A phenylalanine in a loop of mouse Ephrin-A1, set among proline, isoleucine and leucine, marked the site addressed by a 66-residue minibinder. All structures and binding effects described here were computed rather than measured, and however plausible, they remain predictions.

Target sequence: ADRHIVFWNSSNPKFREEDYTVHVQLNDYLDIICPHYEDDSVADAAMERYTLYMVEHQEYVACQPQSKDQVRWNCNRPSAKHGPEKLSEKFQRFTPFILGKEFKEGHSYYYISKPIYHQESQCLKLKVTVNGKITHNPQAHVNPQEKRLQADDPEVQVLHSIGYS

Starting binder sequence: NQDNEDWLEWQLSLAEMNRQRGEQILAEGGPDAPRKLRILRLDIIWYARYMRAFMRQVARQEAAAQ

The two are predicted to dock like this:
């Protein structure tokens, strides 16, 4: 599996292209790197901060999310001591998480952003295409190669495993 | 092991996503907030189970490598 990297900021020249596209294979990872500033030379009001949305094609073309339920990530810690925050996506076909996303070969997925406090006239948006063919054969056997998951039993009380006291 | 590290990075991002979504639901409020919080609680429980199983698997791999 490969790891792909996108730097999400207005100085990335890839965003000036209308169709900035990353091509991935199923089960690849994508890291979307939030803006980050290493010292105090940039005024706080000038630091870029974004709400990232995962949207459908129509909202991507318009650069306009339809609801807050489409929020995927908040890039709101541009001075984090540990370095830039990042959204890491795995482009897997199936997920055990209710809030997770499932990705299909031959399909495209779309991200857009809105600034939180700063002014931004440019629409930062990204298309991600999962390589492969869309199958229309109704007799096709789906034999998913799911990654084995050892903890899918809903009966286990897990608060102690988080270490919260 | 690179596969375990890649998987862990992804799981840490999911955990932060759950925390961010919780903050968003609480800030937004409204009549749907209780339902959205119940859904989020279920996903956090599933996430915690996965992290426990992952840590157990890492411990087994480390023991086998000795």
């Amino acid at each position: 599996a490969d790891r792909h990297i996108v730097f999400w900021n207005s100085s990335n020249p890839k965003f000036r292209e209308e169709d900035y596209t990353v091509h991935v294979q199923l089960n690849d990872y994508l890291d979307i790197i939030c803006p980050h500033y290493e010292d105090d030379s940039v005024a706080d009001a000038a630091m870029e901060r974004y709400t990232l949305y995962m949207v459908e094609h129509q909202e991507y073309v318009a650069c306009q999310p339809q609801s807050k339920d489409q929020v995927r990530w908040n890039c709101n810690r541009p001075s984090a001591k540990h370095g830039p925050e990042k959204l890491s996506e795995k482009f897997q076909r199936f997920t055990p998480f209710i809030l997770g996303k499932e990705f299909k070969e031959g399909h495209s997925y779309y991200y857009i952003s809105k600034p939180i406090y700063h002014q931004e006239s440019q629409c930062l948006k990204l298309k991600v295409t999962v390589n492969g063919k869309i199958t229309h054969n109704p007799q096709a056997h789906v034999n998913p190669q799911e990654k084995r998951l050892q903890a899918d039993d809903p009966e286990v009380q897990v608060l102690h495993s988080i270490g919260y006291s | 092991n690179q596969d375990n590290e890649d998987w862990l990075e992804w799981q840490l991002s999911l955990a932060e996503m759950n925390r961010q979504r919780g903050e968003q639901i609480l800030a937004e409020g409204g009549p749907d907030a209780p339902r959205k919080l119940r859904i989020l609680r279920l996903d956090i429980i599933w996430y915690a189970r996965y992290m426990r199983a992952f840590m157990r698997q890492v411990a087994r791999q480390e023991a086998a490598a000795q």

In the starting model, binder helix 2 lay against that phenylalanine, target F97, and its neighbours I98 and L99. Helix 1 crossed the target strands bearing Y29, W73 and K86 to K90. Each candidate introduced mutations into the running best, initially the starting binder, and was compared with it.

W10→I/I45→M was predicted to bind worse and was not kept. In helix 1, isoleucine retained the tryptophan's packing against target Y29, E89 and K90 but exchanged Q92 for S88. Position 45, in helix 2, had no lasting contact in either form, and binder K36 lost its salt bridge to target D69. The decline could not be assigned to either mutation alone.

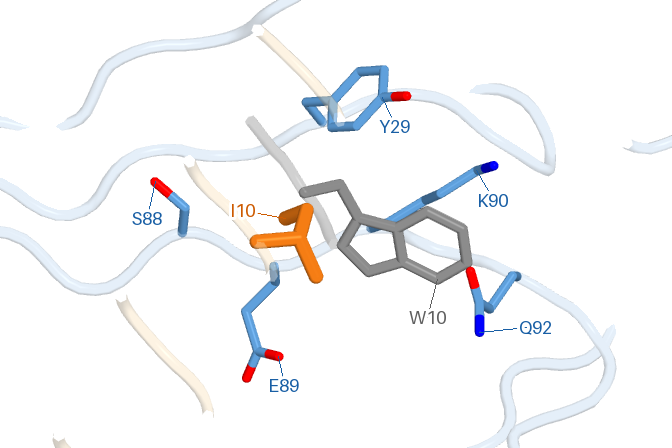
W10→I, with the old side chain in gray, the new one in orange, and target Y29, S88, E89, K90 and Q92 in blue. Throughout, dashed lines are the polar contacts of just the one model drawn; the description keeps to bonds found in a majority of the models.

I45→L left predicted binding about the same, and the starting binder remained the running best. Neither isomer made steady contact with the target, so rearranging this hydrophobic side chain probably mattered little to the interface.

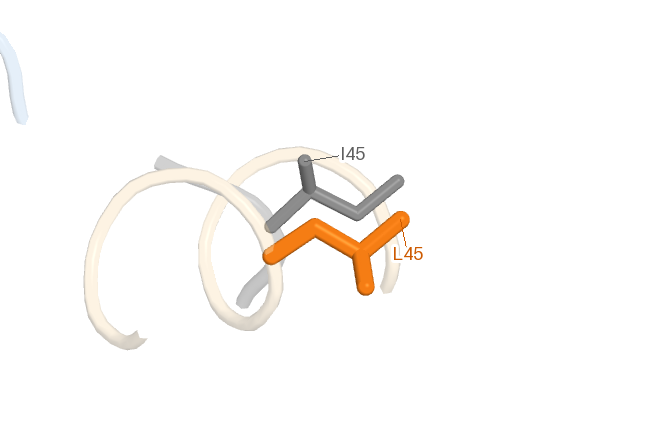
I45→L, with the old binder laid onto the new pose and no target residue near enough to draw.

With A53→H in helix 2, predicted binding was essentially unchanged. Histidine reached a target helix that alanine had not, hydrogen bonding to S161 and resting against S161 and I162. Losses elsewhere, including the bond from binder D43 to the backbone of target L99, may have offset this gain. Alanine was retained.

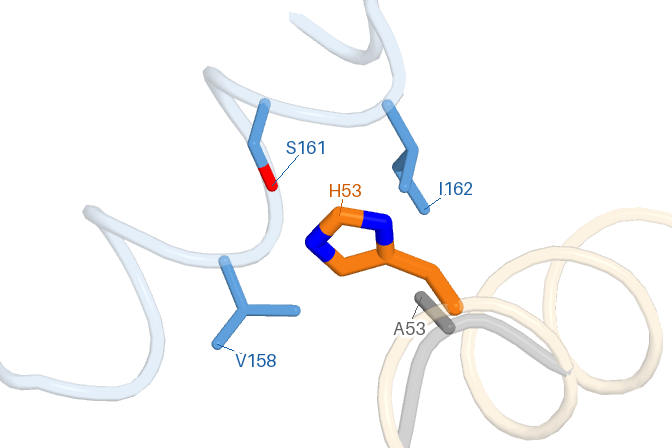
A53→H near target V158, S161 and I162, with the old binder laid onto the new pose.

The S13→N candidate was predicted to bind about as well as the running best. This helix 1 serine had touched target S88 and hydrogen bonded to its backbone. The longer amide preserved those interactions, bonded to the backbone of target K86 and reached W73 and L87. Burying a polar group carries a cost that may have cancelled the benefit, and the mutation was dropped.

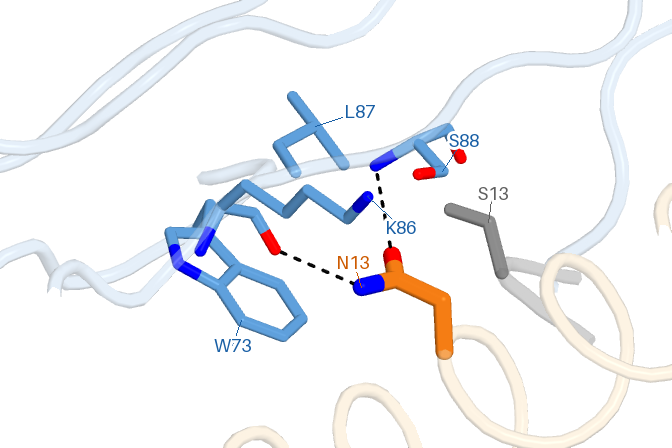
S13→N among target W73, K86, L87 and S88.

M17→Y/Q24→S, both in helix 1, was predicted to bind more weakly and was set aside. Tyrosine lay against target R72 and W73 as methionine had, whereas serine lost the glutamine's hydrogen bond to the backbone of target K68 and its contact with V71. Lost reach at position 24 was a plausible cause, although a poor fit of the rigid ring at 17 could not be excluded.

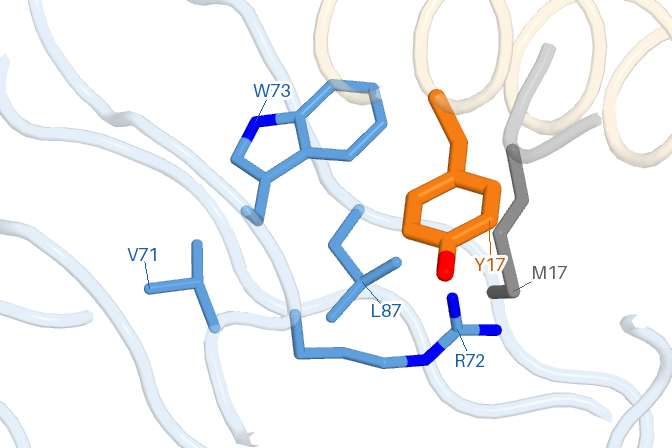
M17→Y beside target V71, R72, W73 and L87.

For Q20→L in helix 1, the model gave no appreciable change in binding. Leucine still met target W73 and N74 but could not make the glutamine's hydrogen bond to the N74 backbone. The pose shifted, and binder D43 gained a salt bridge to target R148, so the lost bond may have been dispensable or compensated. Glutamine stayed.

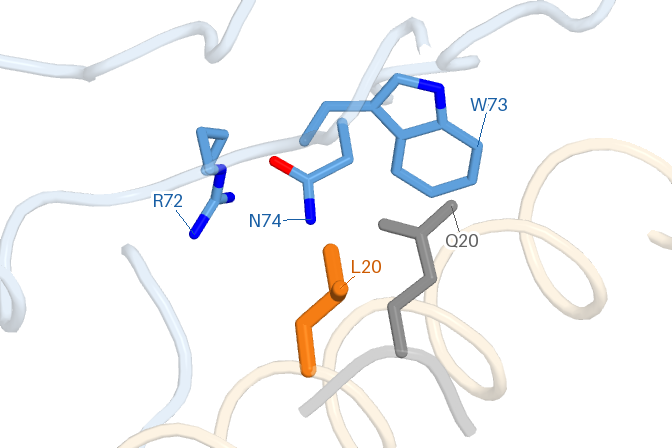
Q20→L next to target R72, W73 and N74.

W10→Y/Y47→L was predicted to bind better and became the running best. Tyrosine at position 10 maintained packing with target Y29, E89 and K90 and replaced simple contact with Q92 by a hydrogen bond. In helix 2, leucine took over the contact with target F97, where a compact nonpolar side chain may have fitted better than a hydroxyl-bearing ring. This candidate alone did not separate the two effects.

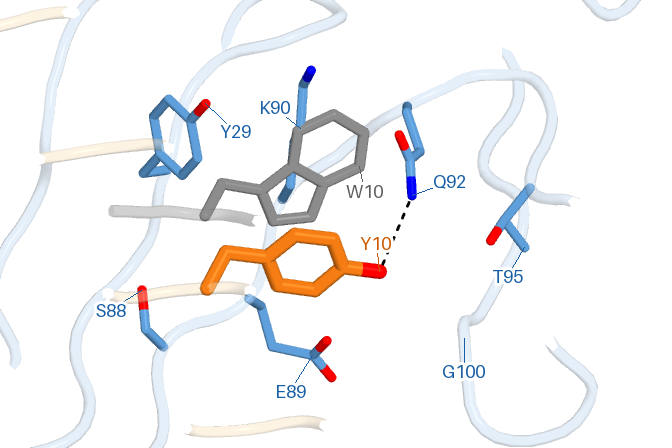
W10→Y with target residues including Y29, E89, K90 and Q92.

Y10→L/D43→Y was predicted to bind worse and was discarded. Leucine held none of the tyrosine's contacts with target Y29, E89, K90 and Q92. In helix 2, aspartate had hydrogen bonded to the backbone of target I98 and L99, while its replacement lay against P96, F97 and I162 in a different pose. A carboxylate suits exposed backbone amides, and its removal may have unseated the binder, though neither mutation was tested alone.

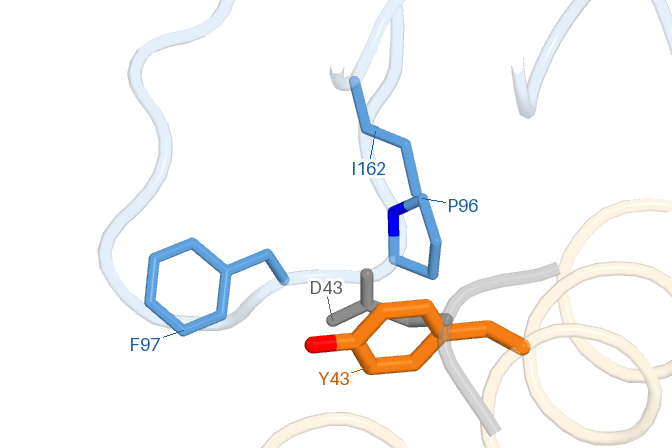
D43→Y near target P96, F97 and I162, with the old binder laid onto the new pose.

Y10→T made little difference to predicted binding, and tyrosine was kept. Threonine only grazed target Y29, S88 and K90, giving up the ring's close packing and its hydrogen bond to Q92. That tolerance suggested that an aromatic residue was not essential here, despite its extensive contacts.

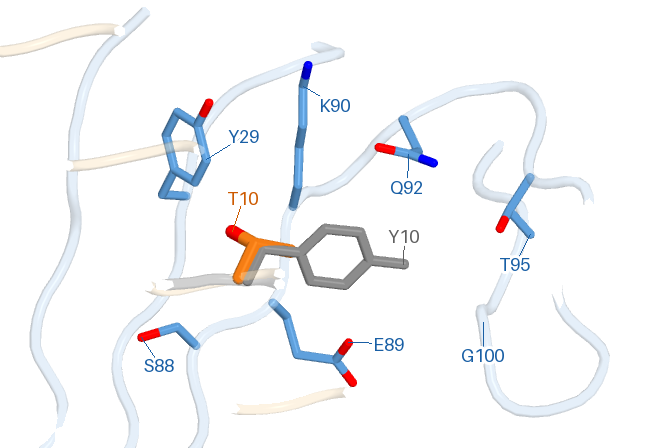
Y10→T with target residues including Y29, S88, K90 and Q92.

With L47→T, the binder was predicted to bind more weakly, so leucine remained. Leucine had sat firmly against target F97, which the shorter, more polar threonine scarcely reached. Binder Y50 also lost contact with target E155 and V158. Position 47 appeared to need enough nonpolar length to meet the phenyl ring.

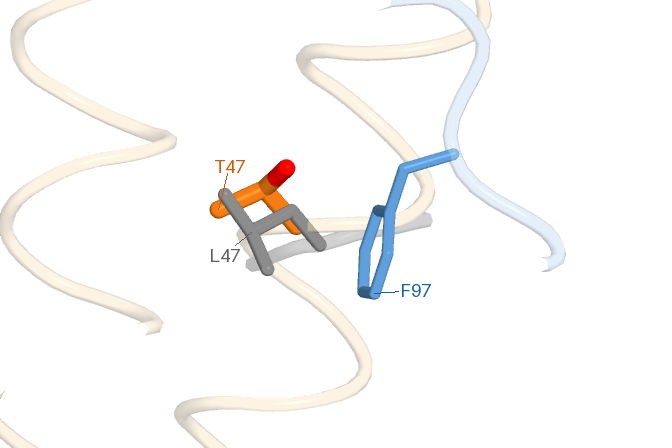
L47→T facing target F97.

N18→F in helix 1 was predicted to bind more tightly and was carried forward. Asparagine had contacted only target L99, whereas phenylalanine spanned F97 and L99. Binder I39 and L40 also came into contact with target L99. Replacing a polar amide with a ring probably extended the hydrophobic cluster that both helices formed around this loop.

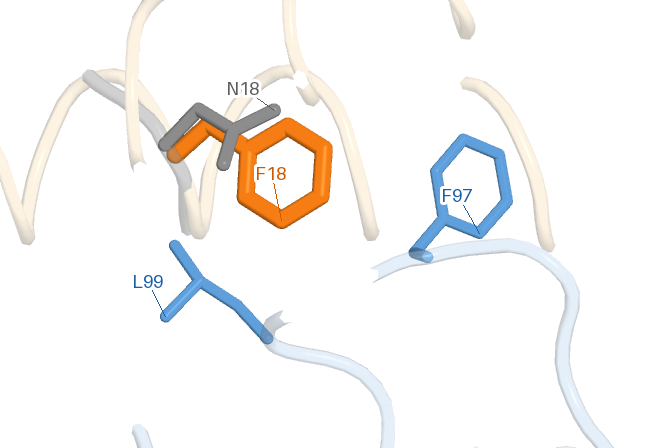
N18→F beside target F97 and L99.

The Y10→W/M17→Q candidate was predicted to bind comparably and was not adopted. Tryptophan traded the hydrogen bond to target Q92 for packing, left S88 and reached E155. Glutamine kept the methionine's contact with target W73 while exchanging R72 for L87, suggesting that a flexible polar side chain could also serve at position 17.

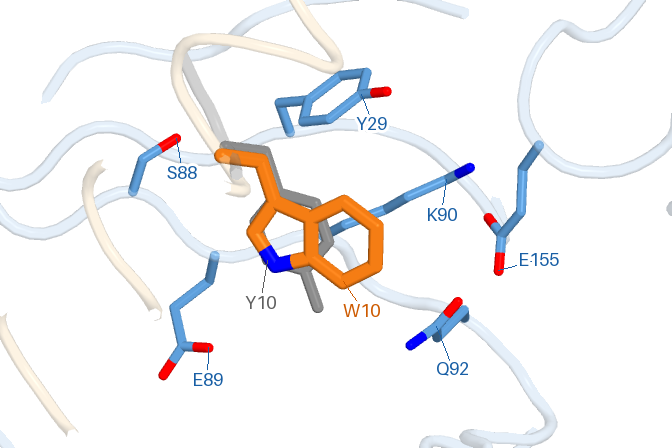
Y10→W among target Y29, S88, E89, K90, Q92 and E155.

After Q24→M, predicted binding stayed level, and the running best stood. Methionine gave up the hydrogen bond to the backbone of target K68 but lay along K68 and V71. Unlike the earlier serine, it still reached the target, so packing may have substituted for the polar interaction.

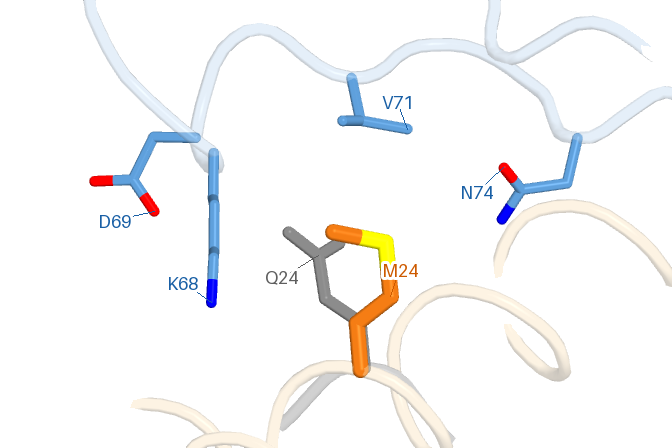
Q24→M near target K68, D69, V71 and N74.

S13→W was predicted to bind neither better nor worse. Where serine had engaged only target S88, tryptophan covered Y29, S88, E89 and K90 and still formed a hydrogen bond with S88. The binder took a different pose, perhaps to accommodate the indole, so these contacts were not simple additions to the old interface. Serine was retained.

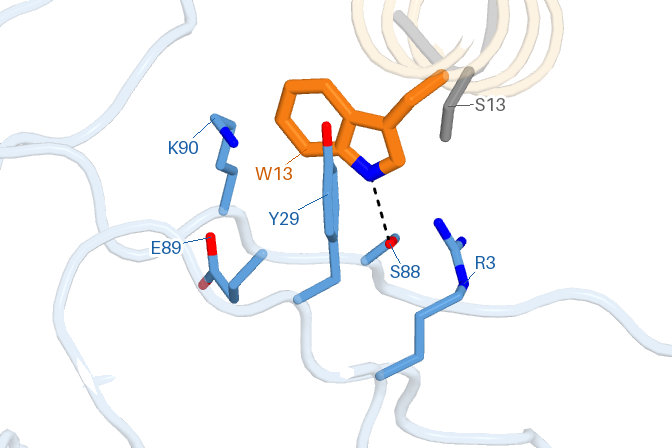
S13→W near target R3, Y29, S88, E89 and K90, with the old binder laid onto the new pose.

L40→M/W46→L, both in helix 2, had no clear effect on predicted binding and was not kept. Methionine touched target L99 just as leucine had. At position 46, tryptophan had met target I162 and Y164, while leucine met P96, F97 and Y164. A medium-sized hydrophobic residue thus seemed able to occupy this nonpolar patch.

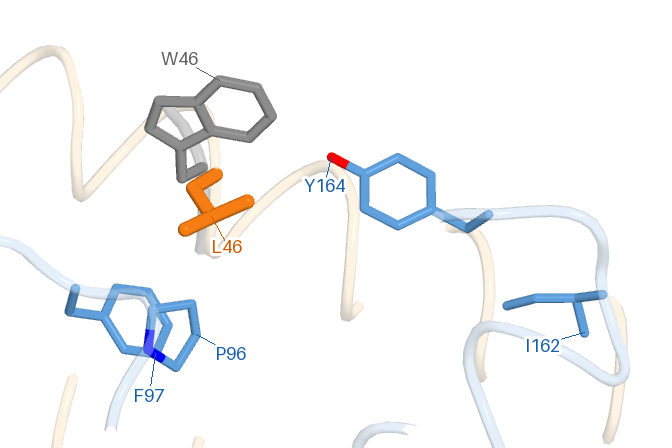
W46→L among target P96, F97, I162 and Y164.

E16→W/Q20→S in helix 1 was predicted to bind worse, leaving the running best in place. Tryptophan kept contact with target W73 and removed a like-charge pairing with E85, but forfeited a salt bridge to R77. Serine also touched target W73 but lost both packing and the backbone hydrogen bond at N74. Since leucine had been tolerated at position 20, the lost packing or salt bridge seemed a likelier cause than that hydrogen bond.

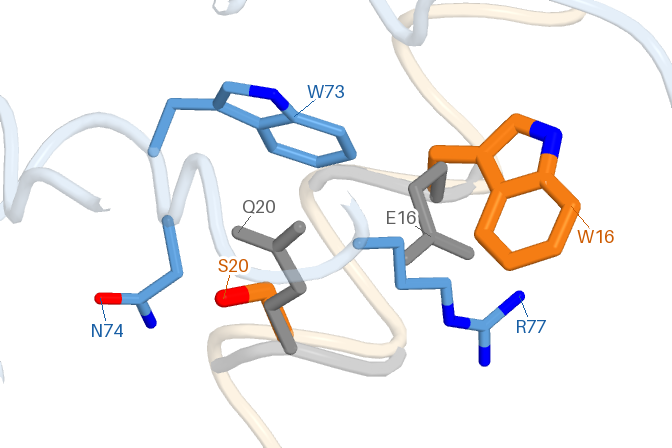
E16→W/Q20→S beside target W73, N74 and R77.

Y10→W on its own gave about the same predicted binding, and tyrosine stayed. The indole again packed against target Q92 in place of a hydrogen bond and extended to E155. The near equivalence of the two rings suggested that the earlier gain from W10→Y/Y47→L came mainly from position 47, although the binder had since acquired F18.

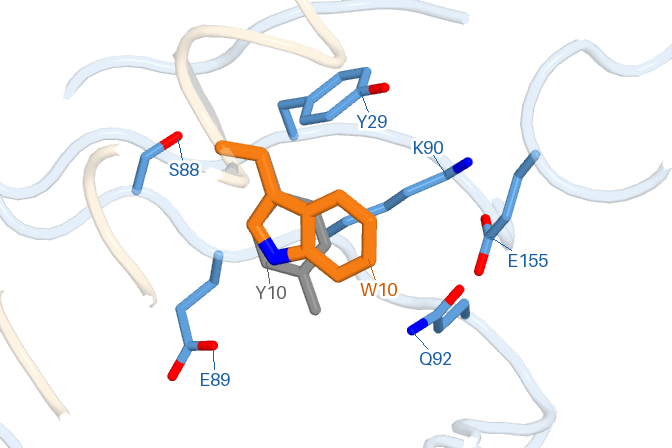
Y10→W with target Y29, S88, E89, K90, Q92 and E155.

With Y50→L in helix 2, the candidate was predicted to bind better and replaced the running best. Tyrosine had contacted target F97, E155, V158 and L159, of which leucine kept only F97 and V158. Elsewhere, binder D3 and W7 gained contact with target P154. As at position 47, a smaller aliphatic side chain may have fitted more comfortably beside target F97, letting the neighbouring target helix settle against the binder.

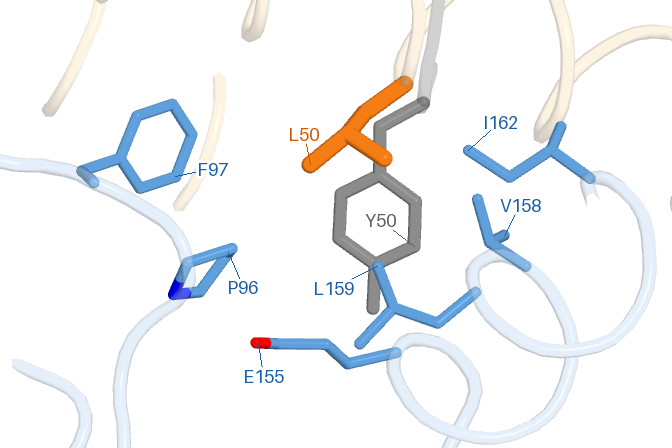
Y50→L among target P96, F97, E155, V158, L159 and I162.

W46→A was predicted to bind more weakly and was not carried forward. In the running best, tryptophan bridged target P96, F97, I162 and Y164, but alanine reached only F97. Given that leucine had been tolerated, the likely problem was the loss of hydrophobic bulk rather than of the indole specifically.

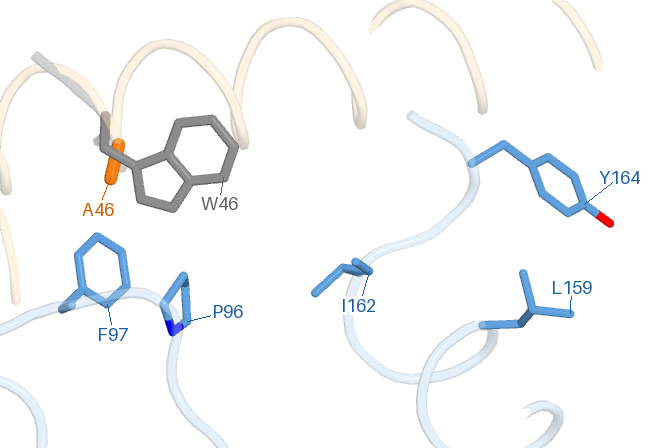
W46→A near target P96, F97, L159, I162 and Y164.

The best design overall carried W10→Y/N18→F/Y47→L/Y50→L. It was predicted to bind far better than the starting binder, and its interface was modelled with confidence.

Final binder sequence: NQDNEDWLEYQLSLAEMFRQRGEQILAEGGPDAPRKLRILRLDIIWLARLMRAFMRQVARQEAAAQ

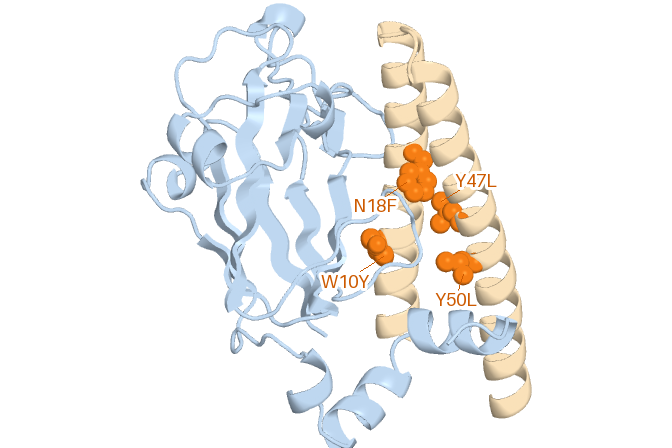
The whole final complex, with the target in pale blue, the binder in pale orange and the side chains that differ from the start as orange spheres.

Taken together, the predictions favored a close hydrophobic fit around the target loop from P96 to L99. On the binder, this meant phenylalanine at 18, leucine rather than tyrosine at 50 and probably at 47, and a substantial nonpolar residue such as tryptophan or leucine at 46. Binder D43 supplied hydrogen bonds to the loop's backbone and appeared worth preserving, although its contribution was never isolated.

Along helix 1, the predictions were more permissive. Binder position 10 accepted tyrosine, tryptophan or threonine, and positions 20 and 24 accepted polar or nonpolar side chains long enough to reach target N74 and K68, respectively. Extra contacts from binder positions 13 and 53 brought no predicted benefit. The predictions most clearly favored avoiding small side chains beside target F97, such as alanine at binder position 46 or threonine at 47. On the less certain evidence of paired mutations, they also favored avoiding serine at 20 or 24 and a bulky ring in place of binder D43.